Student: The target is an RNA polymerase sigma-70 factor of the sigma-E family, from Asanoa: MDAETRRDFSAFVADRSAGLFRFAMGLTGQPQQAEDLLQSALAKAYRHWGRVRHGNPDAYLRQAMCREQIDWFRRPSWGRELPSERLPERRVGDGTATVDLRLALRDALARLGPKHRAVLVLRYLEDLPDDEIAALLGCRPATVRSLAARGLERLRVLCPELAPQLSEGAR

The starting design is an 80-residue minibinder: PTFEELVGQYTVLLPAIIEYDIYDYKNAKTPEAREKVRKAFLRKLEKVRKEFASKSGSAEMGKKITDAAREIFDELAAGI

Structure prediction before any mutation:
């Protein structure tokens, strides 16, 4: 890779790394895992940059992170295979409603099972079709729909303070 | 799932969509890019509205909760 192409990659990373990290945080629910996932995807994009730069490199990186996260779920590791343990209780925020809701949502996503979190992010935040999600996760579209339904119910249970603001007057 | 459970599920989901897309809206560099983000957000709300109506049988409640989400997004966007 020549110097001009390397500078182009560095400029892309400087411009997009914050948004890509936020996406990785959505997939992993944990900052250390999000950083590892992003760095792994960036290394892959760098190796193929001559080809990737002429397409949609942001989409390439998001797709690479999704595929890597699925492979991570299959790896024999203690983080994936450990016995269930209680997650830390969420803390009530300092009274800034928007900040409290953001923290509550982030904590709730982190407490979801990895497949539930990935499906919710891909289906509702990235707005991908179910057949594309199924291909990324290595499952059937019906499984995507089932994971989404269970993930939504789990999110509702984990983050009840989000519901009252939009459901006001529902009853 | 009961009607109440469905309402809860989708009202919790909508703040997630708002937070996700308002970030991209804030970081868009031109008015055209911001409008593209807003249009994508509205497409996500339409997906949610249709899905809720199909599962719950209530197009009216689906419209109510997604209209509320749109209003919140637009208020946050105006504060930028």

Where do they meet?

Tutor: Binder helix 1 lies along target Leu105, Tyr124, Leu125, Leu152, Leu155 and Leu162, a hydrophobic surface bordered by charged residues such as Arg22, Glu126 and Arg156. Helix 2 faces target Arg123 and Asp127, and helix 3 reaches the target's C-terminal tail. Every structure and binding outcome here is predicted, and none is measured.

Student: Each mutant is compared with its parent, the best design so far. Does Gln9Asn + Tyr20Phe + Tyr23Phe make the association less stable?

Tutor: Yes, it is predicted to be far less stable. In the parent's helix 1, Gln9 hydrogen-bonds to target Glu153, Tyr20 does so to target Glu126, and both tyrosines rest against target Arg22. Shortening the amide and removing the hydroxyls may cost polar contacts, but the mutant has no reliable placement, and no single mutation can be blamed.

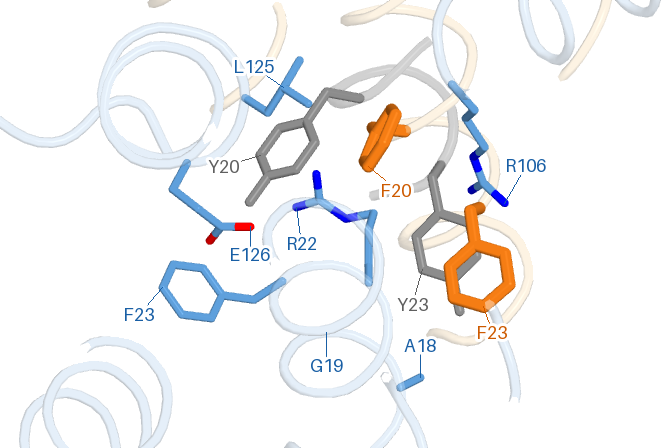
Tyr20Phe + Tyr23Phe near target Arg22, Leu125 and Glu126, with old side chains gray, new ones orange and target residues blue. Each close-up shows one of several predicted models, with close polar atoms joined by dashes; the description keeps to bonds found in a majority of the models.

Student: What does Gln9Asn + Val12Ile + Ala16Leu do to affinity?

Tutor: It sharply lowers predicted affinity. The parent's Val12 sits among target Leu155, Arg156, Leu162 and Ala163, while Ala16 meets target Leu105. Leucine might overcrowd the space that alanine fills, though there is no trustworthy model of the mutant complex to confirm it.

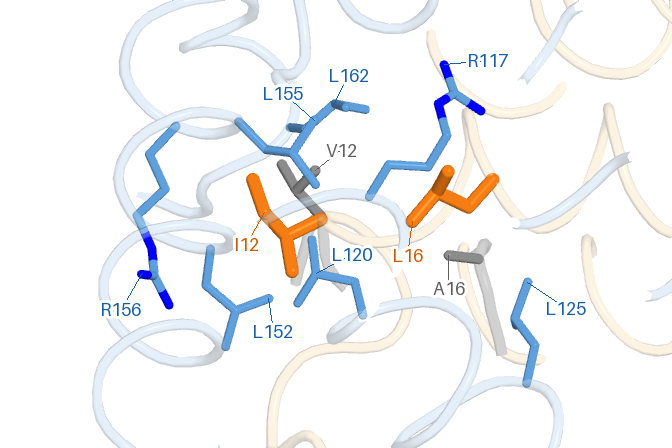
Val12Ile + Ala16Leu with target Leu125, Leu152, Leu155, Arg156 and Leu162.

Student: What happens to binding in the Ala16Ile + Tyr20Met + Lys47Leu mutant?

Tutor: It is expected to fall steeply. Leucine cannot keep the salt bridge from Lys47, on helix 2, to target Asp127. Methionine lacks Tyr20's ring and hydroxyl, and position 16 again grows bulkier. Any of these could explain why the binder finds no clear position.

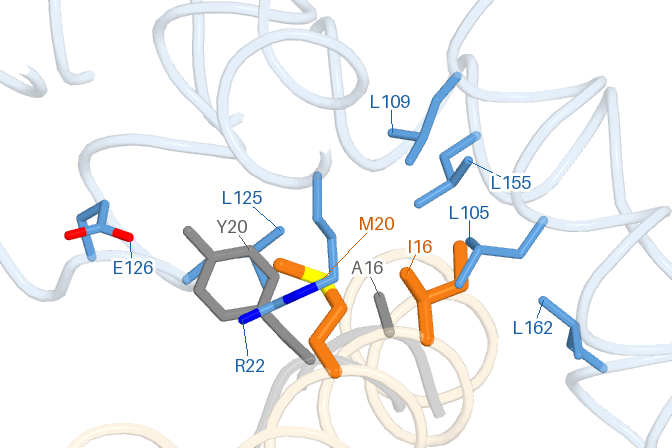
Tyr20Met + Ala16Ile laid onto the parent's pose, near target Arg22, Leu105 and Glu126.

Student: Would Pro15Asn tighten or loosen the grip on the target?

Tutor: Tighten it, by prediction, so this mutant becomes the parent. Pro15 in helix 1 touches target Leu162 and Leu166. Asparagine keeps those contacts and hydrogen-bonds to the Leu162 backbone, although binder Gln9 loses its bond to target Glu153. The gain may come from the new bond or from relieving the helix of a proline.

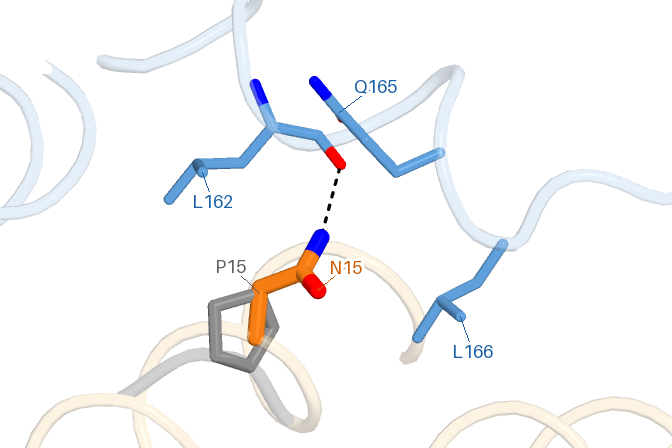
Pro15Asn beside target Leu162, Gln165 and Leu166.

Student: Does Val12Ile make the association less stable?

Tutor: No, computed stability is about the same, and the parent stays. Isoleucine meets the same target residues as valine, so the pocket seems to tolerate an extra carbon. Elsewhere, binder Glu5 gains contact with target Arg156, while Asn15 loses its hold on target Leu162.

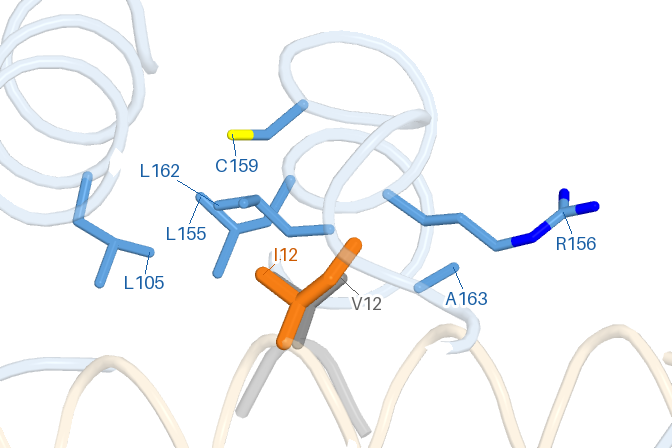
Val12Ile among target Leu155, Arg156, Leu162 and Ala163.

Student: How does Thr11Arg + Ile17Val + Glu51Asn + Ile65Val affect affinity?

Tutor: Predicted affinity drops a long way. The parent's Glu51, on helix 2, forms a salt bridge with target Arg123 and a hydrogen bond with Tyr124, and neutral asparagine gives up the charge pairing. Arginine also adds bulk where Thr11 meets target Ala163 and Leu166, whereas both isoleucines only graze the target. With the mutant's placement uncertain, the cause stays open.

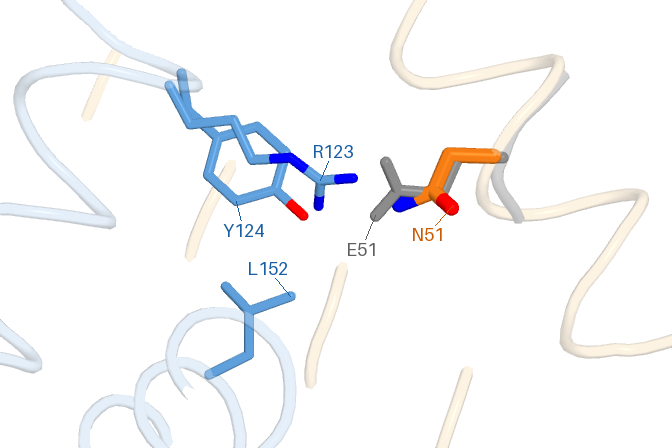
Glu51Asn overlaid on the parent's pose, with target Arg123, Tyr124 and Leu152.

Student: What happens to binding with Leu13Asp + Tyr23Ala + Met61Gln + Lys64Arg?

Tutor: It goes down greatly in the prediction, and no convincing complex emerges. Binder Leu13 lies against target Tyr124 and Leu152, where burying a carboxylate is probably costly. Alanine also removes the ring beside target Arg22. Met61 and Lys64, on helix 3, have little contact to lose.

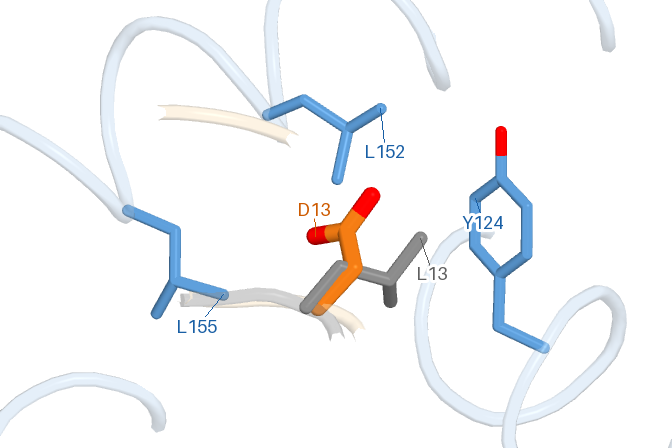
Leu13Asp placed on the parent's pose, near target Tyr124, Leu152 and Leu155.

Student: Would Tyr20Gln + Lys44Leu + Ala68Gly tighten or loosen the grip?

Tutor: The modelled grip is far looser, with no dependable docking. The binder loses the ring lying against target Arg22, Leu125 and Glu126, along with the helix 2 amine that bonds to the target's Leu125 backbone. Glycine may also weaken helix 3.

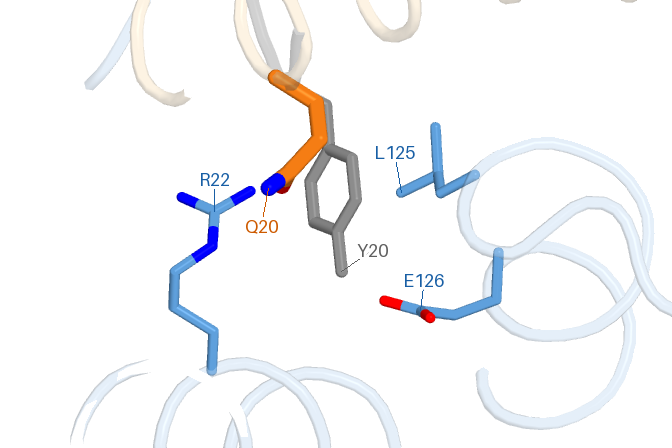
Tyr20Gln laid onto the parent's pose, beside target Arg22, Leu125 and Glu126.

Student: Does Val12Ile + Tyr20Trp + Tyr23Phe destabilize the association?

Tutor: No, it is predicted to become more stable, and all three mutations pass into the new parent. Trp20 keeps tyrosine's contacts, reaches the target's Phe23 and Val121, and adds a hydrogen bond to its Leu125 backbone. The binder's own Phe23 touches target Ala18 as well as Arg22, and Glu5 gains a salt bridge with target Arg156. Since Val12Ile alone changes little, the aromatic mutations probably supply the gain, perhaps because the larger indole fills the site better.

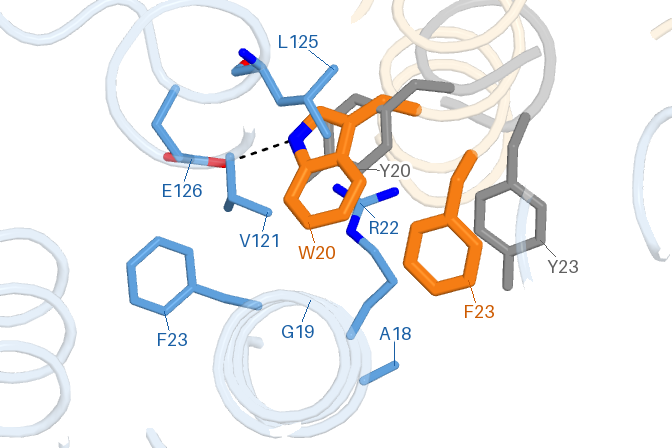
Tyr20Trp + Tyr23Phe with target Ala18, Arg22, Phe23, Val121, Leu125 and Glu126.

Student: What does Glu5Gln + Asn15Val + Lys44Gly + Ala68Gly do to affinity?

Tutor: It lowers computed affinity severely. Gln5 still touches target Arg156 but cannot form the salt bridge, and Val15 only skims the surface. Gly44 gives up lysine's contacts with target Leu125 and Asp127, and Gly68 nearly loses touch with target Leu166. Lost contacts and more flexible helices may both contribute.

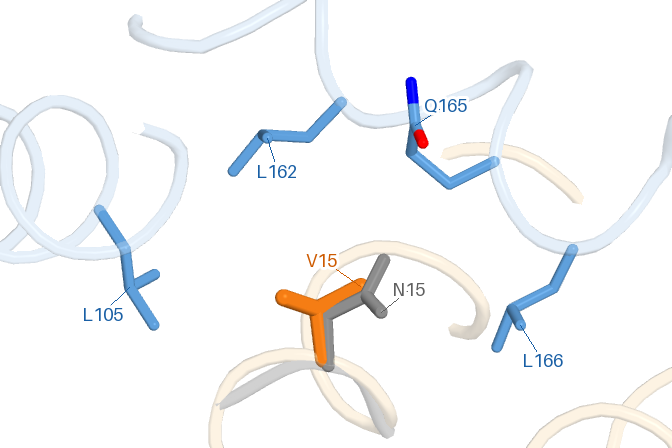
Asn15Val near target Leu105, Leu162, Gln165 and Leu166.

Student: What happens to binding in the Glu51Asp mutant?

Tutor: It is expected to go down. Aspartate retains the salt bridge with target Arg123 and the hydrogen bond to Tyr124, but no longer packs against that tyrosine. In this parent, the shorter side chain seems to supply the charge without the same close fit.

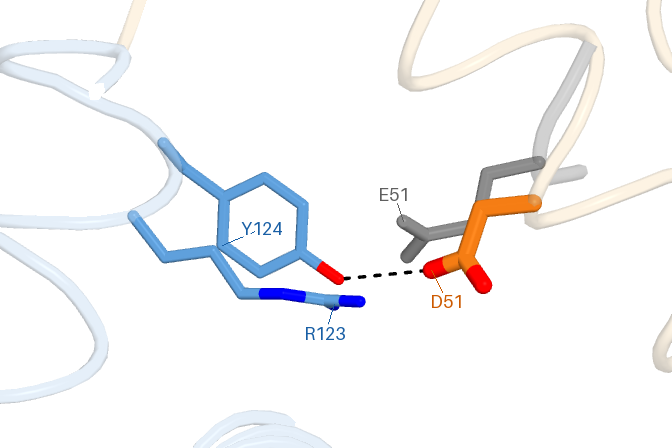
Glu51Asp beside target Arg123 and Tyr124.

Student: Would Lys55Asp tighten or loosen the grip?

Tutor: Neither, according to the prediction, so the parent is unchanged. Lys55 on helix 2 merely brushes target Ala149, and aspartate finds no lasting partner. That may be why reversing the charge matters so little here.

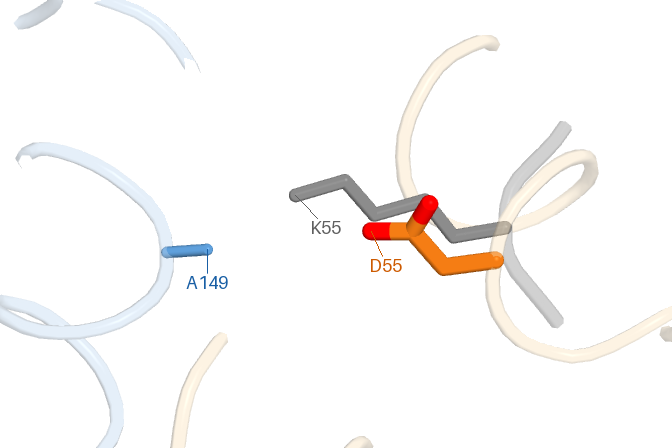
Lys55Asp near target Ala149.

Student: Does Tyr10Phe + Leu14Asp + Glu19Lys + Lys44Gln make the association less stable?

Tutor: Yes, predicted stability falls drastically, leaving the binding geometry unresolved. Binder Glu19 pairs with target Arg102, which lysine would be likely to repel. Aspartate puts a charge where Leu14 meets target Leu166, and Lys44 is replaced again. These effects cannot be separated from each other or from the loss of Tyr10's hydroxyl.

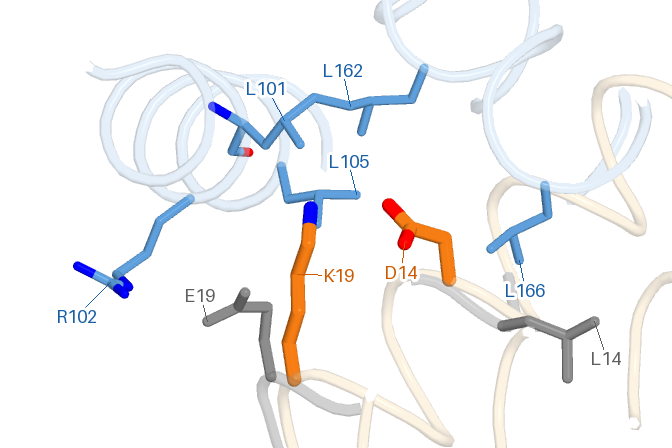
Glu19Lys + Leu14Asp overlaid on the parent's pose, with target Leu101, Arg102 and Leu166.

Student: What does Ile12Val + Leu13Phe + Asn15His + Glu71Phe do to affinity?

Tutor: Expected affinity is much lower. Valine is tolerated at binder position 12 in earlier parents, Asn15 makes only glancing contact, and Glu71 has no steady partner. Phenylalanine may be too large for Leu13's place against target Tyr124 and Leu152, but no reliable mutant structure is available to show that.

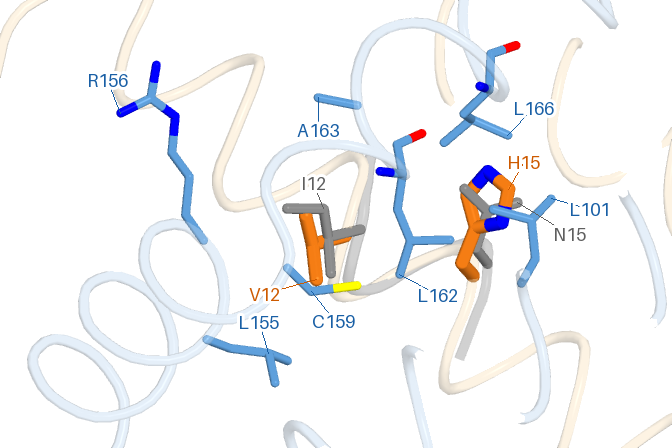
Ile12Val + Asn15His with target Leu155, Arg156, Leu162 and Leu166.

Student: What happens to binding with Gln9Asn + Glu51Asp + Ser54Ala?

Tutor: Predicted binding goes down. Asn9 gains a hydrogen bond to target Arg156 but packs less widely than glutamine, and binder Glu5 loses its salt bridge to that arginine. Asp51 again gives up packing against target Tyr124, which may account for part of the decline. Position 54 has no steady contact either way.

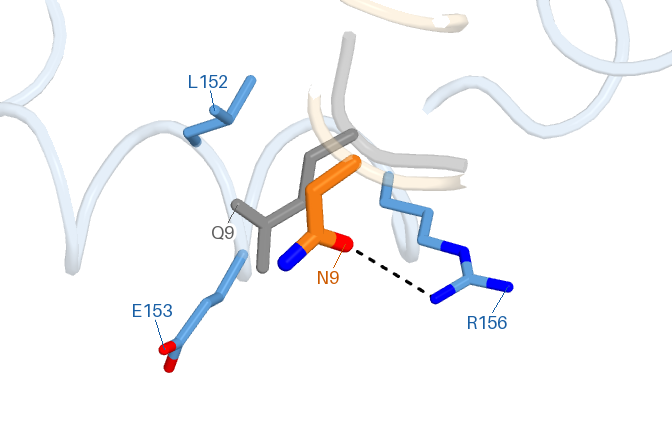
Gln9Asn beside target Leu152, Glu153 and Arg156.

Student: Would Asp21Phe tighten or loosen the grip?

Tutor: It is predicted to loosen it greatly, and the binder can no longer be placed with confidence. Asp21 on helix 1 hardly reaches target Leu125, so the contacts do not explain an effect this large.

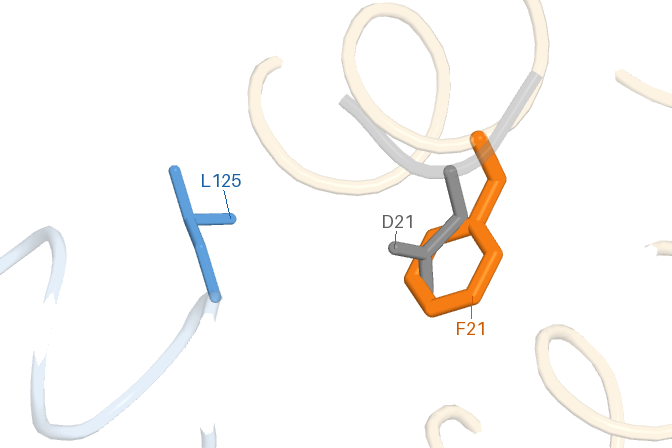
Asp21Phe near target Leu125.

Student: Does Gln9Asn + Ile22Lys + Glu51Asp + Lys55Asp make the association less stable?

Tutor: No, the modelled association becomes more stable, and all four mutations are kept. Asp51 and Asp55 both form salt bridges with target Arg145, while Asp51 also holds target Arg123 and packs against Tyr124. Asn9 hydrogen-bonds to target Arg156, Asn15 regains its bond to the target's Leu162 backbone, and Lys22 has no steady partner.

Alone, Glu51Asp is unfavorable and Lys55Asp neutral, so the two may cooperate: replacing the positive lysine could let target Arg145 settle beside both aspartates. That remains an inference, because no mutant isolates the pair or Ile22Lys.

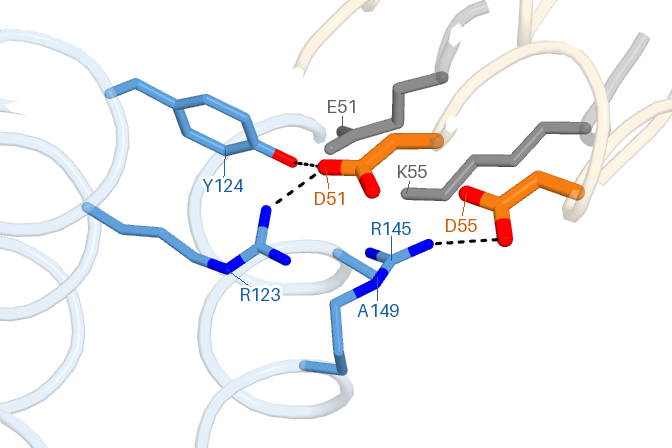
Glu51Asp + Lys55Asp with target Arg123, Tyr124, Arg145 and Ala149.

Student: Which design comes out best overall?

Tutor: This last one, which is predicted to bind far better than the start. It carries Gln9Asn + Val12Ile + Pro15Asn + Tyr20Trp + Ile22Lys + Tyr23Phe + Glu51Asp + Lys55Asp.

Its sequence is: PTFEELVGNYTILLNAIIEWDKFDYKNAKTPEAREKVRKAFLRKLEKVRKDFASDSGSAEMGKKITDAAREIFDELAAGI

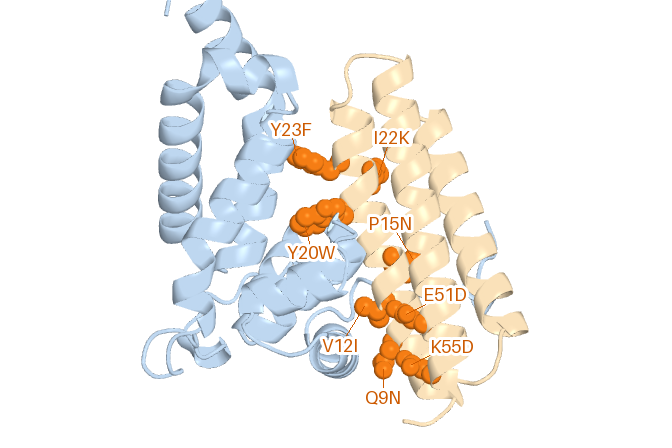
The final complex, with the target pale blue, the binder pale orange and side chains that differ from the start as orange spheres.

Student: So what does this target want from a binder?

Tutor: The predictions favor a closely fitted hydrophobic face on helix 1: valine or isoleucine at 12, leucine at 13 and a small alanine at 16. They favor aromatics at 20 and 23 around target Arg22, with tryptophan and phenylalanine the best pair tried, and asparagine over proline at 15.

Polar contacts surround that face. Binder Asn9 bonds to target Arg156, and Asp24 pairs with target Arg22. On helix 2, Lys44 and Lys47 engage the target's backbone and Asp127, while acids at 51 and 55 meet target Arg123 and Arg145. Aspartate at 51 is favored only in the combination that includes Asp55; otherwise glutamate does better.

The predictions argue against phenylalanine at binder position 21. They also disfavor mutants with charge at 13 or 14, bulk at 16, lysine at 19, a nonaromatic residue at 20, or a replacement for Lys44 or Lys47, though those warnings all come from mutations made in combination.